Side-chain replacements in a minibinder against a hemerythrin domain-containing protein

The site on this hemerythrin domain-containing protein from Pseudomonadota poses a mixed chemical problem. Its helices present nonpolar side chains among many acidic and polar ones, so a binder covering the former must also accommodate groups that are costly to strip of water. All structures and changes in binding described here are computed, and none has been confirmed by measurement.

Target sequence: MSQISQYMTQDHRACDERFASAEEAVSTQDWESAAVQFEGFQQAMERHLGMEEETLFPEFEQATGNTMGPTQMMRMEHEQMRDLIRQLAAALHAQDVDTYLGVSETLLIMMQQHNVKEEQILYPMTDQALGGTDVLDRMQQR

Starting minibinder, 70 residues: MSMKALIETMVPIEDFSEEIVELLERLVEVDDPEEAEEIIRRLEKAEENSSPEQAVILRILIRRYRRRNR

The two are predicted to dock like this:
């Protein structure tokens, strides 16, 4: 596993843990912890998506000439995930456990399906196309 | 969605072991709370040998099961 795949996959696992921590705090109605954990999840997700959208995807597209392939699909899924995260934020603000957990269930499925596509297909392609470049260093400095 | 549907959706995504799949399938069919807790204990033990992703997802599934069956 090359450095881009390894770093980005580890970042997926970190996002998974923050997702689980926020959901647990909401499920126990620990609203002080839920606010802290959700903010951490939100920040981790935006950092992850930002690395991809601002650096990884454009560099991959430029290196391969492919702008209508997997990165376009991933960007579309990113917007879907952002919409669900906005719904989670609203449910959290309302202290609405049932809405949060329902939306969280949808986001869980979408995140894991999305992550599998990146880890098994896209990230290996980026390792091949961008190996030896400074792309990883630039993503890590966000 | 139902707990059964959620588990059926997550199993192929996470590529759980046959042992974990069997335990999850039993969990959604069991009526006896003591048997459910024994199945959960076995899932929690199996989690120790799972990947970090699988472990997180198992914890989420177990928590969701307990909430729905309170």
């Amino acid at each position: 596993m090359s450095q881009i795949s390894q770093y980005m996959t580890q970042d997926h696992r970190a996002c998974d843990e923050r997702f689980a921590s926020a959901e647990e705090a909401v499920s126990t109605q620990d609203w002080e912890s839920a606010a802290v954990q959700f903010e951490g999840f939100q920040q981790a997700m935006e950092r992850h998506l930002g690395m991809e959208e601002e650096t990884l995807f454009p560099e991959f597209e430029q290196a391969t000439g492919n702008t209508m392939g997997p990165t376009q699909m991933m960007r579309m899924e990113h917007e879907q995930m952002r919409d669900l995260i906005r719904q989670l934020a609203a449910a959290l603000h309302a202290q609405d456990v049932d809405t949060y957990l329902g939306v969280s269930e949808t986001l869980l499925i979408m995140m894991q399906q999305h992550n599998v596509k990146e880890e098994q297909i896209l990230y290996p392609m980026t390792d091949q196309a961008l190996g030896g470049t400074d792309v990883l260093d630039r993503m890590q400095q966000r | 969605m139902s707990m059964k549907a959620l588990i059926e959706t997550m199993v192929p995504i996470e590529d759980f072991s046959e042992e974990i799949v069997e335990l999850l399938e039993r969990l959604v069919e069991v009526d006896d709370p003591e048997e459910a807790e024994e199945i959960i204990r076995r899932l929690e033990k199996a989690e120790e040998n799972s990947s970090p992703e699988q472990a997180v997802i198992l914890r989420i599934l177990i928590r969701r099961y307990r909430r729905r069956n309170r």

In the starting complex, binder helix 1 lies across target Ile109 and Gln112. Binder helix 4 sets Ile60 against target Phe19, Ala20 and Leu108, and pairs several arginines with the surrounding carboxylates. Replacements are always in the binder, and each mutant is compared with the working design, the best sequence up to that point.

For M1S+E53Q+V56I+R63I, the model expects binding to fall sharply. The binder adopts a different pose, in which positions 1 and 53 no longer hold target Ile109 and Arg13. Binder residue 63 gives up a salt bridge to target Glu23 and settles against Asp16, Leu108 and Gln112. The rearrangement cannot be assigned to one replacement.

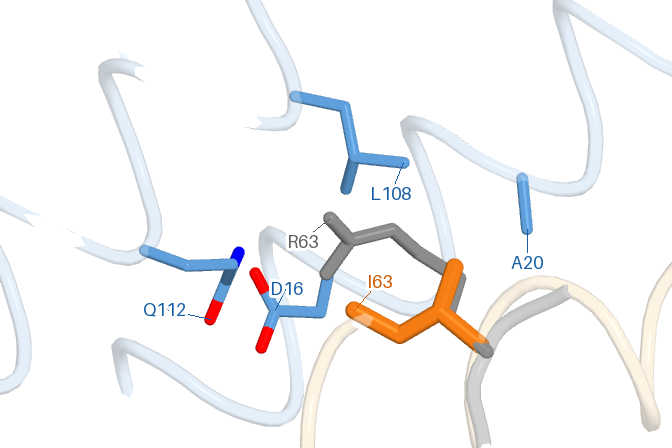
R63I near target Asp16, Leu108 and Gln112, with the old binder laid onto the new pose (old side chain gray, new one orange, target residues blue). These views use one predicted model apiece and draw its polar contacts as dashes; the text goes by what most predictions agree on, which may be fewer bonds.

The E14Q+V56E+I57G+R68A mutant is predicted to associate far less readily, and no reliable pose emerges. In helix 4, it puts a carboxylate where valine met target Asp16 and Glu17, deletes the side chain resting on target Gln112, and removes a salt bridge to target Glu105. Repulsion, lost packing and glycine's tendency to loosen helices may all contribute.

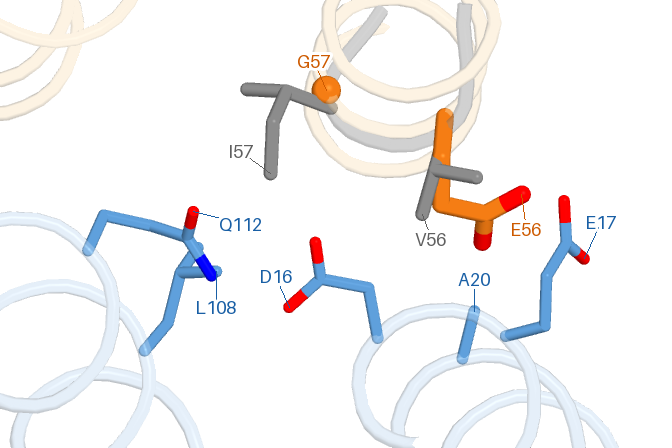
V56E+I57G laid onto the earlier pose, near target Asp16, Glu17 and Gln112.

Following E14L+E44K+V56I+R63I, computed affinity decreases greatly. Binder Ile56 keeps the valine's partners, while positions 14 and 44 have little or no contact with the target. Binder Ile63 still touches target Glu24 but cannot reproduce the arginine's bonds to Glu23 and the Ala20 backbone, and binder Met1 leaves target Ile109. These changes do not single out a cause.

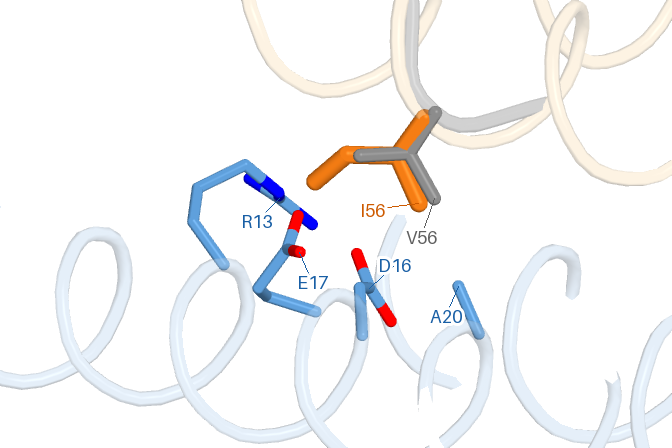
V56I beside target Arg13, Asp16, Glu17 and Ala20.

According to the structural model, P52E+E53R+R63I+R67Y increases binding. At the start of helix 4, Glu52 gains contact with target Arg13. Binder Arg53 replaces a glutamate that sat close to target Asp16 and Glu119 and forms a salt bridge with the latter, plausibly relieving repulsion. Further along, binder Ile63 lies against target Glu23 and Glu24. Binder Tyr67 exchanges a salt bridge with target Asp98 for a hydrogen bond and covers Ser27, Val97 and Leu101, a partly nonpolar patch that suits an aromatic ring with a polar tip. The four replacements share the credit and all enter the working design.

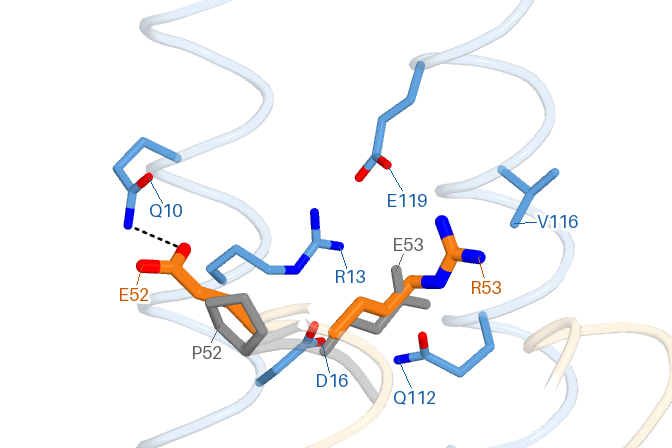
P52E+E53R near target Arg13, Asp16 and Glu119.

For L6K+M10I, binding is expected to fall steeply. In helix 1, Lys6 gains a salt bridge to target Glu105 but gives up Ile109. Binder Ile10 retains only target Ile109, whereas the longer methionine also reached Leu108 and Gln112. The added charge pair apparently fails to repay the lost packing.

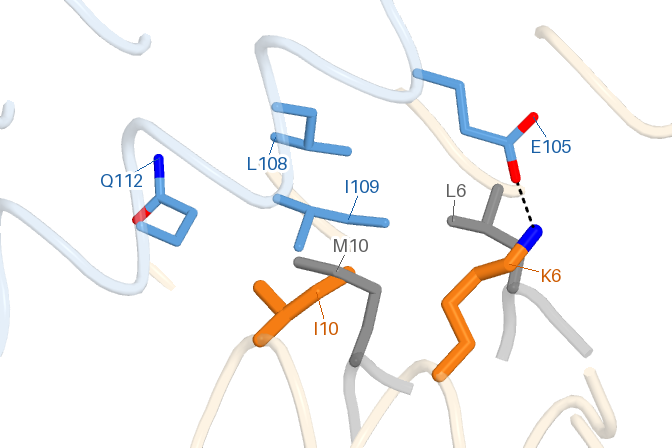
L6K+M10I beside target Glu105, Leu108, Ile109 and Gln112.

The S50I+Y67R mutant is predicted to associate much less readily than the working design. Binder loop position 50 has no lasting target contact in either form, and Arg67 covers the same patch as the tyrosine while pairing with target Asp98. Binder Leu6 and Ile63 lose target Ile109 and Glu23, respectively, but the contacts do little to explain so large a drop.

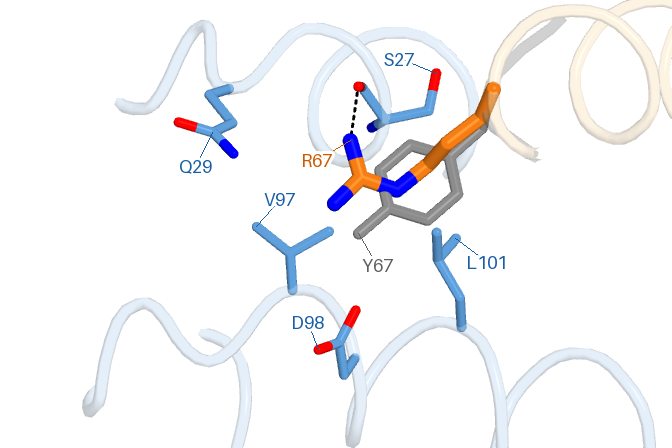
Y67R beside target Ser27, Val97, Asp98 and Leu101.

Modelled affinity decreases after I13M+E52D. In helix 1, Met13 keeps target Gln113 but loses Gln112, which also parts from binder Ile57. Binder Asp52, shorter than glutamate by a methylene group, only grazes target Arg13. Thinner packing at both places is a likely cause.

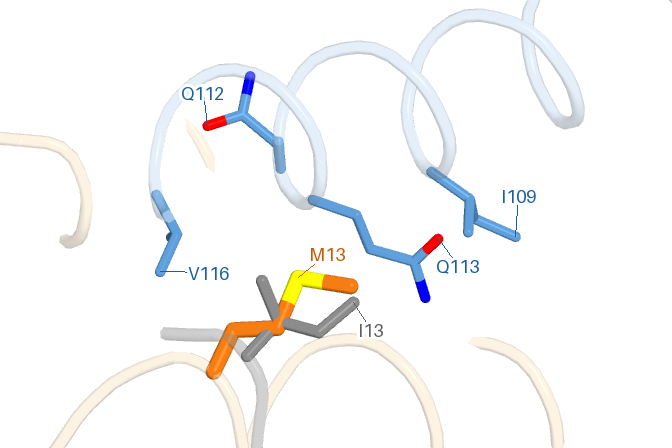
I13M beside target Ile109, Gln112, Gln113 and Val116.

In the model, E14Q+I57Q+R59Y+R64M greatly decreases binding and leaves the pose uncertain. Two well-connected helix 4 arginines disappear: Arg59 paired with target Glu17 and Glu24, while Arg64 bonded to target Glu23, Ser104 and the Leu101 backbone. Their neutral successors cannot form salt bridges, which probably matters on this acidic surface, although binder position 57 also becomes polar.

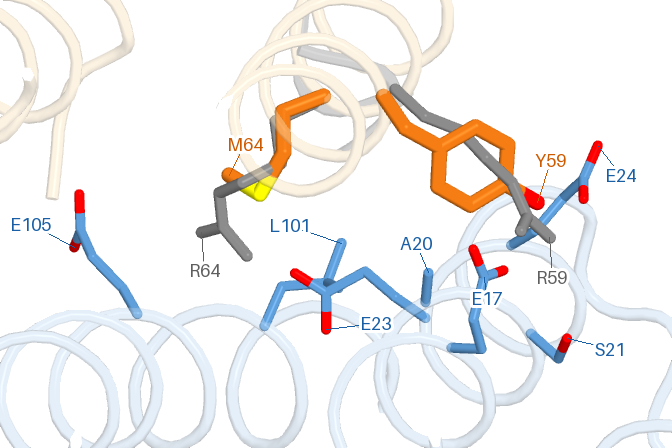
R59Y+R64M laid onto the earlier pose, near target Glu17, Glu23, Glu24 and Glu105.

For M1L+V56T+R64E+Y67F, the model expects binding to fall. Binder Glu64 brings negative charge close to target Glu23 and Glu105, the most evident liability. Binder Phe67 lacks the hydroxyl that bonded to target Asp98, and binder Thr56 loses target Glu17. Leucine at the binder's first position keeps the methionine's contacts.

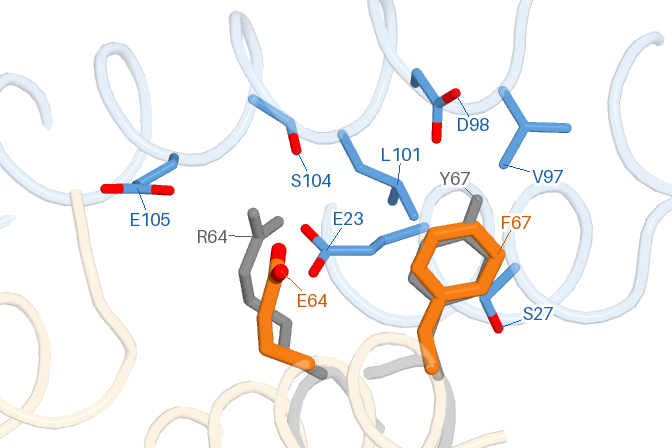
R64E+Y67F near target Glu23, Asp98, Leu101 and Glu105.

The E14R+R68G mutant is computed to associate far less readily. Arg14 in helix 1 replaces a scarcely engaged glutamate and reaches target Gln112, Val116 and Glu119, while binder Gly68 forfeits the salt bridge to target Glu105. That loss, or fraying at the end of helix 4, may outweigh the new contacts, but the two replacements are not tested separately.

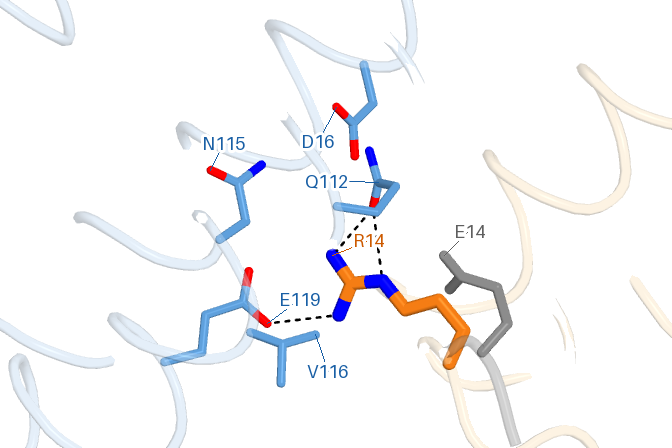
E14R beside target Gln112, Val116 and Glu119.

Following E14A+V56I, predicted affinity increases. Binder Ala14 makes no persistent target contact, and the larger Ile56 rests on target Asp16 and Glu17 as valine did. Binder Arg53 even loses its salt bridge to target Glu119 and lies near the like charge of Arg13, so the contacts do not explain the gain. Removing a carboxylate near an acidic surface and filling more space at position 56 are both possible reasons. The pair is carried into the working design.

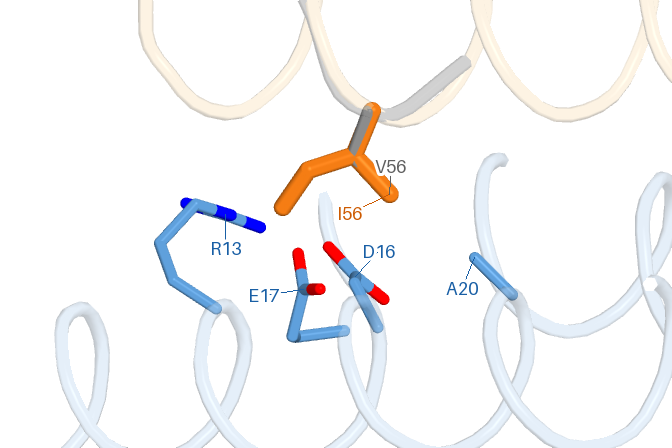
V56I with target Arg13, Asp16, Glu17 and Ala20.

According to the model, M1N+T9F+I56H+R64Y strongly decreases binding. Binder Tyr64 makes hydrogen bonds to target Glu23 and Ser104 but loses the salt bridges to Glu23 and Glu105, and binder Asn1 disengages. Binder Phe9 and His56 keep their predecessors' partners, the histidine adding a hydrogen bond to target Glu17. Neutral hydrogen bonds may be a poor substitute for positive charge at position 64.

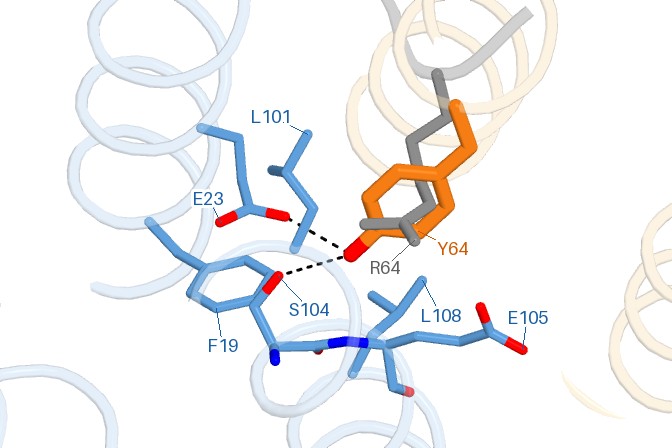
R64Y beside target Glu23, Leu101, Ser104 and Glu105.

For I56K+I57R, binding is expected to fall sharply. Both new helix 4 side chains pair with target Glu17, but the pose shifts. Binder position 57 leaves target Gln112, and binder Met10 comes off target Leu108 and Ile109. Complementary charge here seems to come at the expense of nonpolar packing.

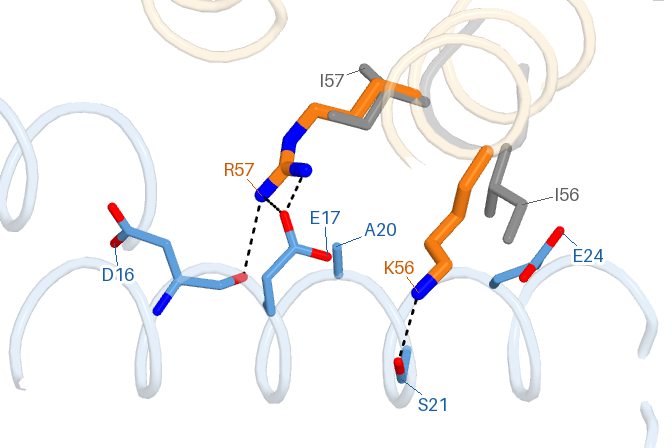
I56K+I57R near target Asp16, Glu17 and Ala20, with the old binder laid onto the new pose.

The M1F+R59A+R64V+Y67F mutant is predicted to associate much less readily and cannot be placed with confidence. It removes the binder groups that paired with target Glu17, Glu23 and Glu105, along with the hydroxyl facing Asp98. Helix 4 is probably left with too little polar anchoring.

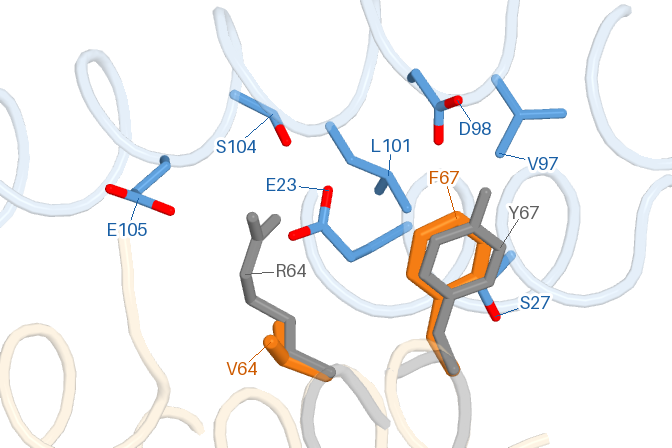
R64V+Y67F laid onto the earlier pose, near target Glu23, Asp98, Leu101 and Glu105.

After R59Q+R64I+Y67S+R68D, computed affinity decreases greatly, again without a dependable pose. Three binder arginines that faced carboxylates are gone, and one becomes an aspartate that could repel target Glu105. Serine is also likely too small to cover target Val97 and Leu101.

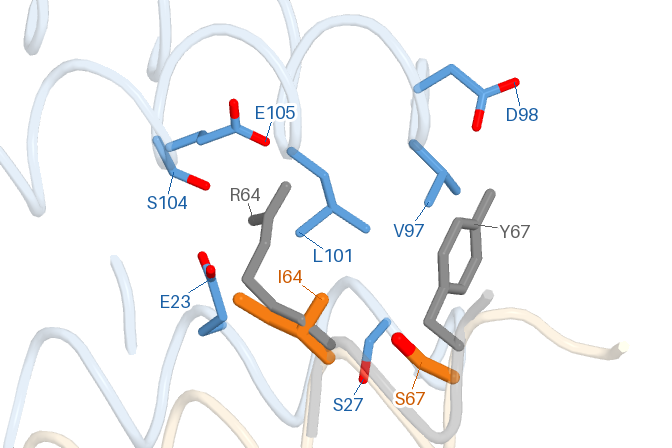
R64I+Y67S laid onto the earlier pose, near target Glu23, Val97, Leu101 and Glu105.

The model indicates that R59T+Y67E greatly decreases binding. Binder Thr59 loses the salt bridge to target Glu17, which now lies near the like charge of binder Glu52. Binder Glu67 keeps target Ser27 and Leu101 but loses Val97 and sits close to Asp98. Both replacements plausibly worsen the charge match.

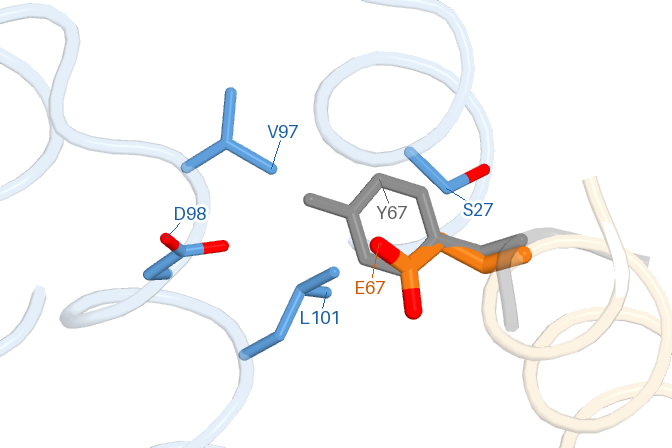
Y67E beside target Ser27, Val97, Asp98 and Leu101.

For L6F+Y67E, the model expects binding to hold at about the same level. Binder Glu67 again faces target Asp98, while Phe6 in helix 1 extends the leucine's contact with target Glu105 to Leu108 and Ile109. Better packing may offset a penalty at position 67, or that penalty may be small and the preceding drop due mainly to R59T. The working design is unchanged.

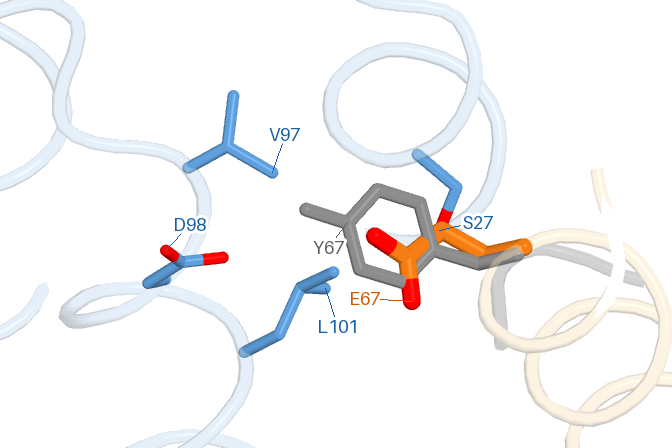
Y67E with target Ser27, Val97, Asp98 and Leu101.

The best design overall carries E14A+P52E+E53R+V56I+R63I+R67Y. It is predicted to bind far better than the starting design, and its interface is modelled with confidence.

Final sequence: MSMKALIETMVPIADFSEEIVELLERLVEVDDPEEAEEIIRRLEKAEENSSERQAIILRILIIRYRYRNR

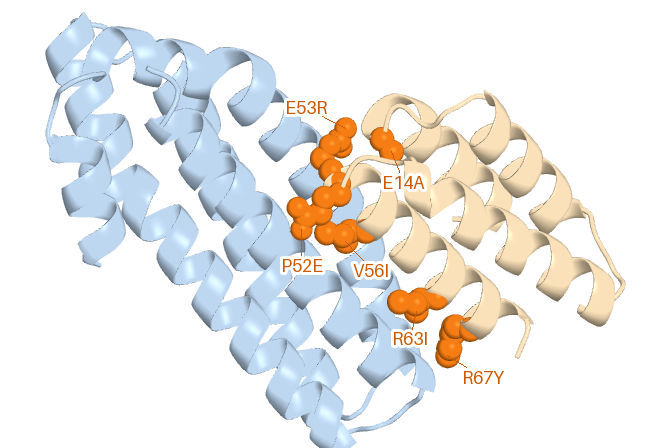
The final complex, with the target pale blue, the binder pale orange and side chains that differ from the start as orange spheres.

The predictions favor a nonpolar centre flanked by positive charge, although no replacement is tested alone and individual roles remain inferences. At the centre, binder Met10 and Ile60 together cover target Phe19, Ala20, Leu108 and Ile109, supported by binder isoleucines at 13, 56, 57 and 63. Binder positions 59, 64 and 68 are best served by arginines facing target Glu17, Glu23 and Glu105, since every mutant lacking one of them is predicted to bind more weakly. At the ends of helix 4, the favored combination has Glu52 and Arg53 beside target Arg13, and Tyr67 over target Val97, Asp98 and Leu101. Alanine suffices at binder position 14.

The predictions disfavor mutants with charged side chains at binder positions 56 and 57, acidic or neutral ones at 64 and 68, or reduced reach at 10. They also caution against judging a replacement by its new salt bridge alone, especially when the same mutant gives up existing packing or shifts the pose.